Design review: a minibinder against a Hahella YjgF-family protein

An arginine projects from a strand of the target, a putative YjgF-family translation initiation inhibitor from Hahella, offering both a positive charge and a long side chain to rest against. The 64-residue binder pairs its first strand with that strand and also reaches a neighboring helix. All structures and binding effects here are computed predictions, with no experimental measurement behind them.

Target sequence: MDKKQPIRRQNYAALGQPVGPYCHATSFNGMLFISGLTAYDGSGVGKPVAQQIDAIFAQIRHIAEAEGVGLDRILKVTVYIKSTEHMATVREGLNKHYQGAFPASTLLEVSRFFSPEVDIEIEAVVAL

Starting binder, the initial lead: RRIHAIYWQEDDDGAWYAAVVIRDDHGNGEPPTVTRIELDEPFPTPEEAEAAAERLAELLERLS

Modelled complex:
Amino acid sequence: MDKKQPIRRQNYAALGQPVGPYCHATSFNGMLFISGLTAYDGSGVGKPVAQQIDAIFAQIRHIAEAEGVGLDRILKVTVYIKSTEHMATVREGLNKHYQGAFPASTLLEVSRFFSPEVDIEIEAVVAL
Amino acid sequence: RRIHAIYWQEDDDGAWYAAVVIRDDHGNGEPPTVTRIELDEPFPTPEEAEAAAERLAELLERLS
């Protein structure tokens, strides 16, 4: 009898404890579903969107590496942006991290994030 | 060398598990060596699993 595969609810110690009703990621059937990530650090200073993208991908890379894979295993992203004014910068920042291994992607503008420091949020699905 | 402490809950038994993952990058395009060390026994709480993973990661950092 094949056993039903479990859902795993992962936290990564280096990212700190989740501060709300979420874990850092869940996995099922060889897929890892990462919670939405931002570059928020509570400093009161909003950074340029390109730097926010780099900070988000540093977190995704950390998670992927903690699972034994890399950024080339990203299956899907959803990219939430505050404004389409900087779209060329956003696309360049994403392409830098994909390095030709493009995920399935949705990109959309939202009216507001939880903090004015945040200009971009990304959730990702990674193949394990 | 990077050492990652991870902990997770499985839905089939509700128990918490801990592991460390060691990544050795070799440079020059060689694939990294990835070693996963899972702790044998589960933990009843996420705090205990996290602490166990962090303790093992800290020991491995000192040895590297």

Variant 1. Y7F with R23E is modeled here, and it appears to impair binding severely. Binder Y7 pairs backbones with target N11, and binder R23 forms a salt bridge with target E65. The variant has no reliable pose, so repulsion between the two glutamates is only an inference.

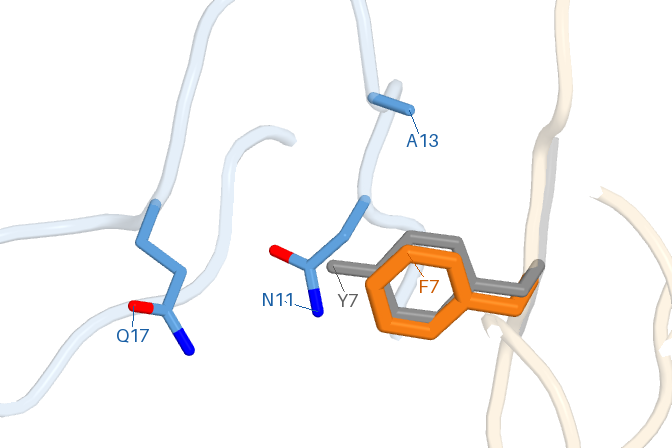
Binder Y7F near target N11, A13 and Q17, with the old side chain gray, the new one orange and target residues blue. Here and below, any dashes link polar atoms that lie close in one sampled model; the text follows the consensus of the predictions, so the two can differ.

Variant 2. The E10G and D11I mutations greatly compromise predicted affinity. In the current lead, binder E10 forms a salt bridge with the target's arginine, R8, while loop residue D11 hydrogen-bonds to target I7. No dependable complex emerges, perhaps because both acidic side chains are gone.

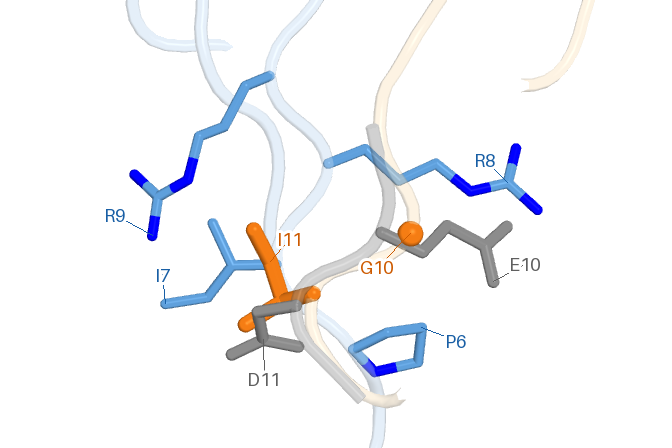
Binder E10G and D11I laid onto the earlier pose, beside target P6 through R9.

Variant 3. Predicted binding verdict, Y7K and D11G in the binder: much worsened. Lysine replaces the ring lying against target N11, and glycine removes the side chain beside target P6 and I7. The pose is too uncertain to show which loss matters.

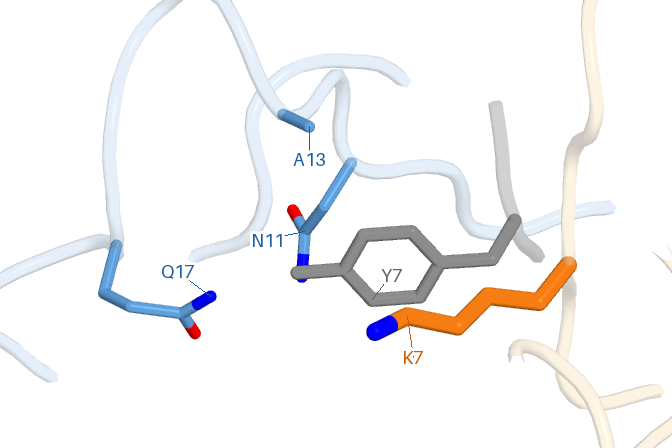
Binder Y7K near target N11, A13 and Q17.

Variant 4. Modeling Q9W with V34F appears to leave binding about the same. Binder position 9 trades backbone pairing with target R9 for contact with R8 and Q10, and binder F34 reaches target E65. The pose shifts, passing the backbone bond with target A13 from binder A5 to I6, so gains and losses may cancel.

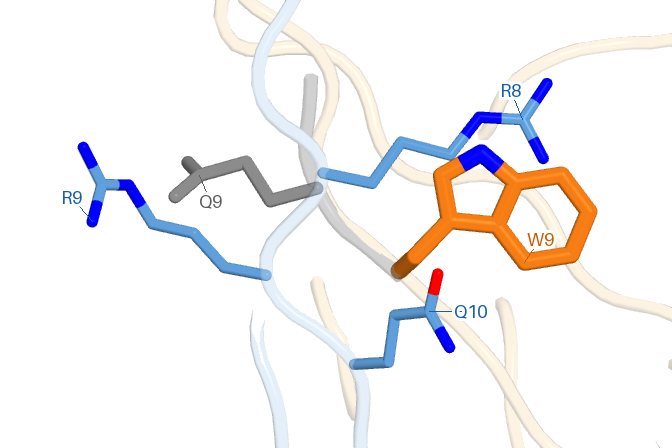
Binder Q9W beside target R8, R9 and Q10.

Variant 5. The A5L and E10A mutations compromise predicted affinity. Binder L5 keeps its backbone bond to target A13 and adds packing there, but binder A10 gives up the salt bridge and packing with target R8. The lost charge pair plausibly outweighs the added nonpolar contact.

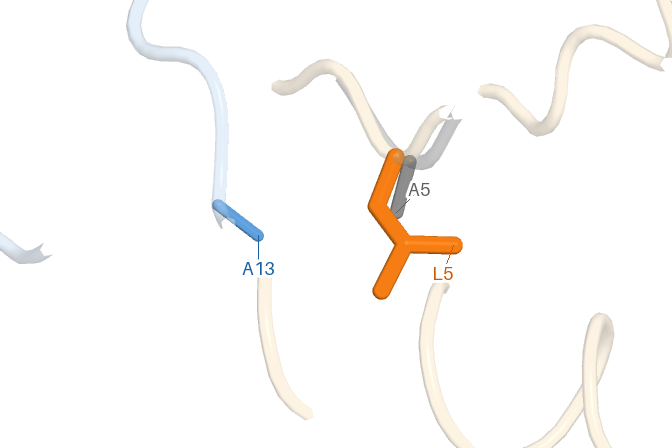
Binder A5L beside target A13.

Variant 6. Computed verdict, E10D and E50N: binding is much worsened. Aspartate keeps the charge facing target R8 but has less reach, and asparagine shortens the binder helix residue that hydrogen-bonds to target Q17. Without a trustworthy pose, neither explanation can be checked.

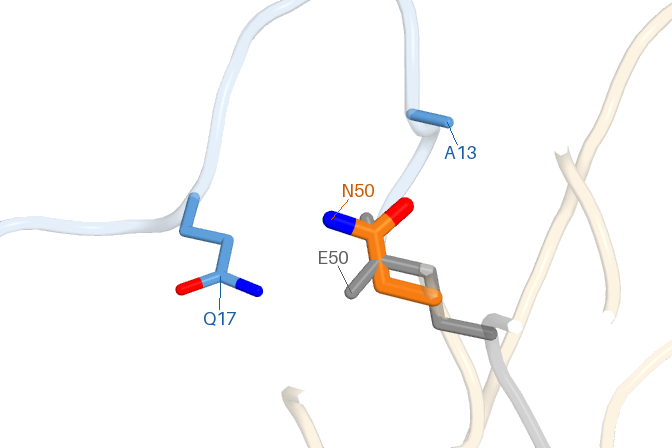
Binder E50N near target A13 and Q17.

Variant 7. I6S with W8F, as modeled, leaves binding essentially unaffected. Binder S6 still touches target Y12, and binder F8 still covers target R8 and Q10, suggesting that smaller side chains suffice. Salt bridges appear from binder R36 to target E67 and binder E38 to target R8, without net benefit.

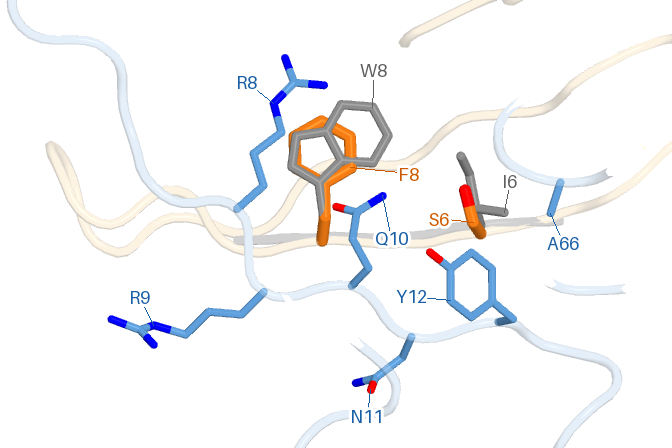
Binder I6S and W8F near target R8, Q10, Y12 and A66.

Variant 8. The Q9G and R23K mutations reduce expected affinity. Binder G9 loses the backbone bond to target R9, possibly because flexible glycine supports a strand poorly. Binder K23 retains the salt bridge to target E65 but loses arginine's packing against it.

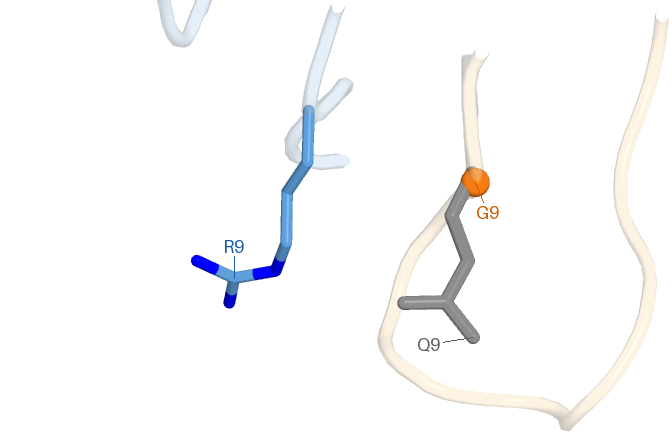
Binder Q9G beside target R9.

Variant 9. Predicted verdict, Q9Y and D11E: binding is sharply worsened. Both original residues make backbone bonds, to target R9 and I7 respectively. Larger side chains might disturb that pairing, but there is no credible pose to explain the result.

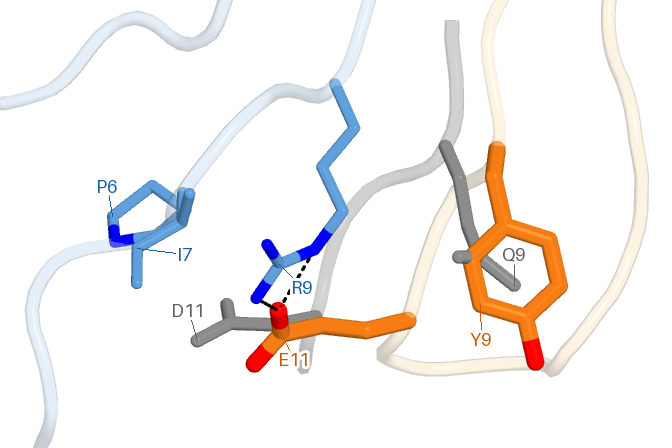
Binder Q9Y and D11E near target P6, I7 and R9.

Variant 10. The modeled pair is Y7S and E10D, and it appears to impair binding badly. It removes the ring against target N11 and shortens the acid facing target R8, leaving no well-defined complex. The starting design remains the current lead.

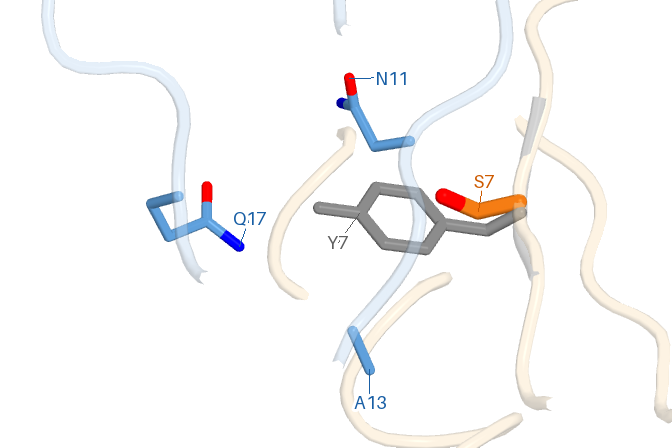
Binder Y7S near target N11, A13 and Q17.

Variant 11. The W8F and R23F mutations boost predicted affinity, and both enter the current lead. Binder F8 preserves contact with target R8 and Q10, while binder F23 rests against target E65 without the former salt bridge. Binder I6 gains contact with target Q10 and A66, and binder V34 with target G68. A snugger fit may explain the gain, though neither mutation is tested alone.

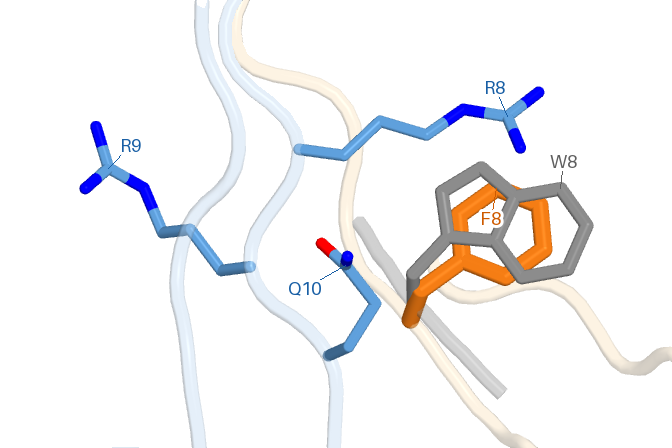
Binder W8F beside target R8, R9 and Q10.

Variant 12. Computed verdict, H4Q and E47T: binding is worsened. Binder H4 spans H62, E65 and A66 on the target helix, whereas glutamine retains only H62. Binder E47 merely grazes target Q17 and threonine makes no lasting contact, so the missing histidine ring is the likelier cause.

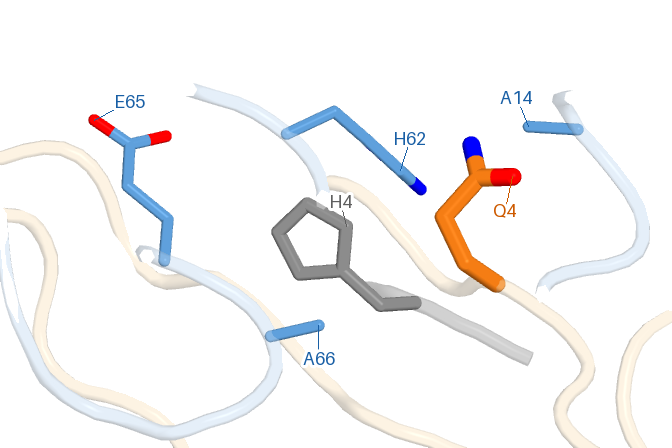
Binder H4Q near target H62, E65 and A66.

Variant 13. Modeling F8Y with V21T appears to enhance binding, and this variant becomes the current lead. Binder Y8 covers target R8 and Q10 as before. On the second strand, binder T21 keeps valine's branched shape and contact with target A66, while its hydroxyl allows a hydrogen bond to that residue's backbone. Further hydrogen bonds link binder H4 to target E65 and binder R36 to target A66, and this network may account for the improvement.

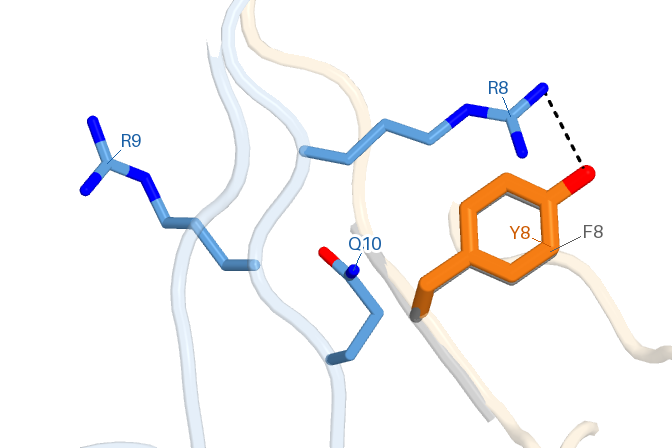
Binder F8Y beside target R8, R9 and Q10.

Variant 14. The Y8F and R36V mutations spare predicted affinity, and the current lead stands. Binder F8 keeps the same packing, while binder V36 loses the bonds to target A66 and E67. It also removes a positive charge near target R8, which may compensate.

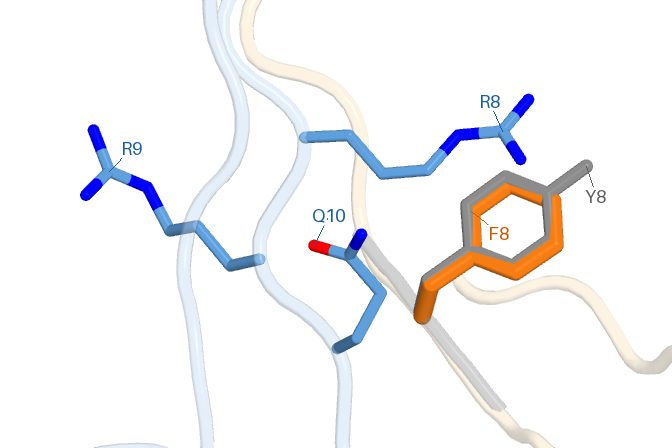
Binder Y8F beside target R8, R9 and Q10.

Variant 15. Predicted verdict, H4S and E50Y: binding is worsened. Binder S4 scarcely reaches the target helix, and binder T21 loses its hydrogen bond to target A66. Binder Y50 leans on target Q17 instead of hydrogen-bonding to it. As in variant 12, the histidine seems hard to replace.

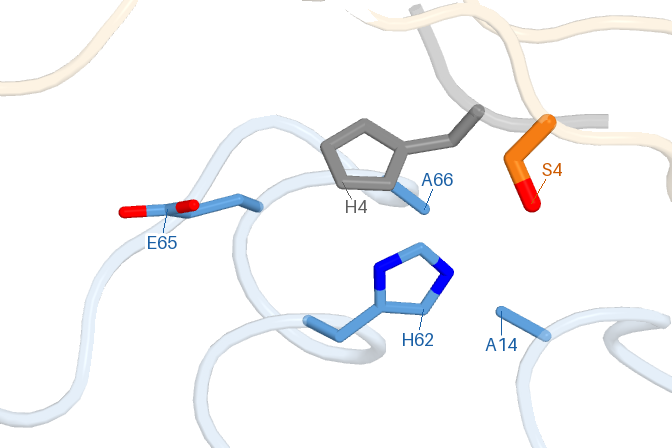
Binder H4S near target A14, H62, E65 and A66.

Variant 16. D11L with V34Q is modeled next, and it appears to impair binding severely. Binder L11 keeps backbone pairing with target I7 but loses aspartate's additional hydrogen bond and its contact with target P6. Binder Q34 still meets target G68, while binder R36 loses its bond to target A66. These changes only partly explain so large a drop.

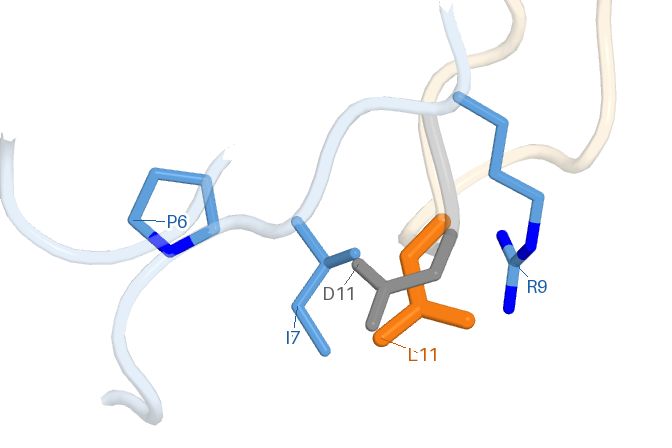
Binder D11L near target P6, I7 and R9.

Variant 17. The Y8H and D11F mutations greatly compromise expected affinity. Binder H8 still covers target R8 and Q10, but binder F11 loses the hydrogen bonds to target I7, and binder E10 no longer lies against target R8. A bulky loop residue may pry this end of the pairing open.

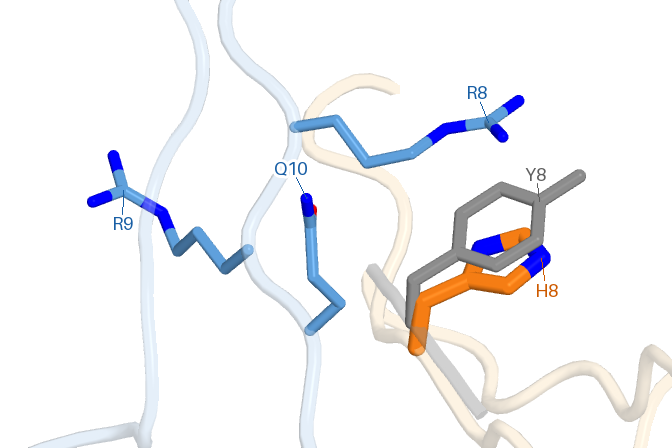
Binder Y8H beside target R8, R9 and Q10.

Variant 18. Computed verdict, D11G and E50V: binding is improved, and both mutations are kept. Binder G11 maintains backbone pairing with target I7 without a side chain. Binder V50 exchanges the hydrogen bond to target Q17 for nonpolar contact with target A13, a natural partner for valine. D11G also occurs in variant 3, which points toward Y7K as the problem there, although the backgrounds differ.

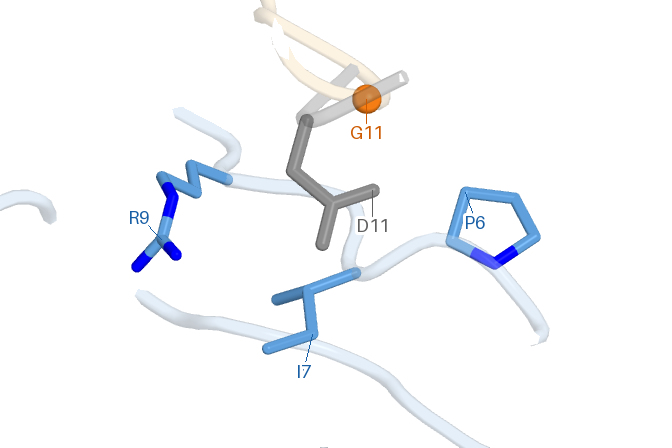
Binder D11G near target P6, I7 and R9.

Variant 18 is the best overall, carrying W8Y, D11G, V21T, R23F and E50V. It is predicted to bind far better than the start, with a confidently modeled interface.

Final binder: RRIHAIYYQEGDDGAWYAAVTIFDDHGNGEPPTVTRIELDEPFPTPEEAVAAAERLAELLERLS

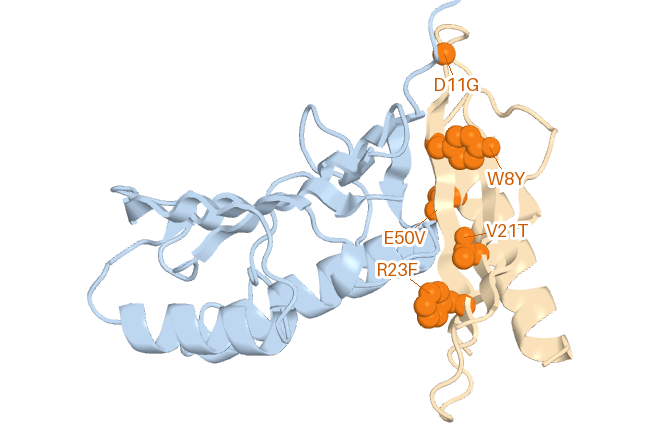
The final complex, with the target pale blue, the binder pale orange and side chains that differ from the start as orange spheres.

The predictions favor a binder that extends the target's sheet, with binder positions 5, 7, 9 and 11 pairing backbones with target A13, N11, R9 and I7. Along that binder strand, they favor tyrosine at 7, an aromatic ring at 8 over target R8 and Q10, glutamate at 10 to meet target R8, and glycine or aspartate at 11. Against the target helix, the preferred binder combination is H4, a small hydrogen-bonding T21 and an aromatic F23, while nonpolar V50 sits beside target A13. Because mutations come in pairs, each preference is an inference. On that basis, the predictions argue against replacing binder H4 or Y7, shortening E10, or placing glycine at 9, larger side chains at 11 or a negative charge at 23.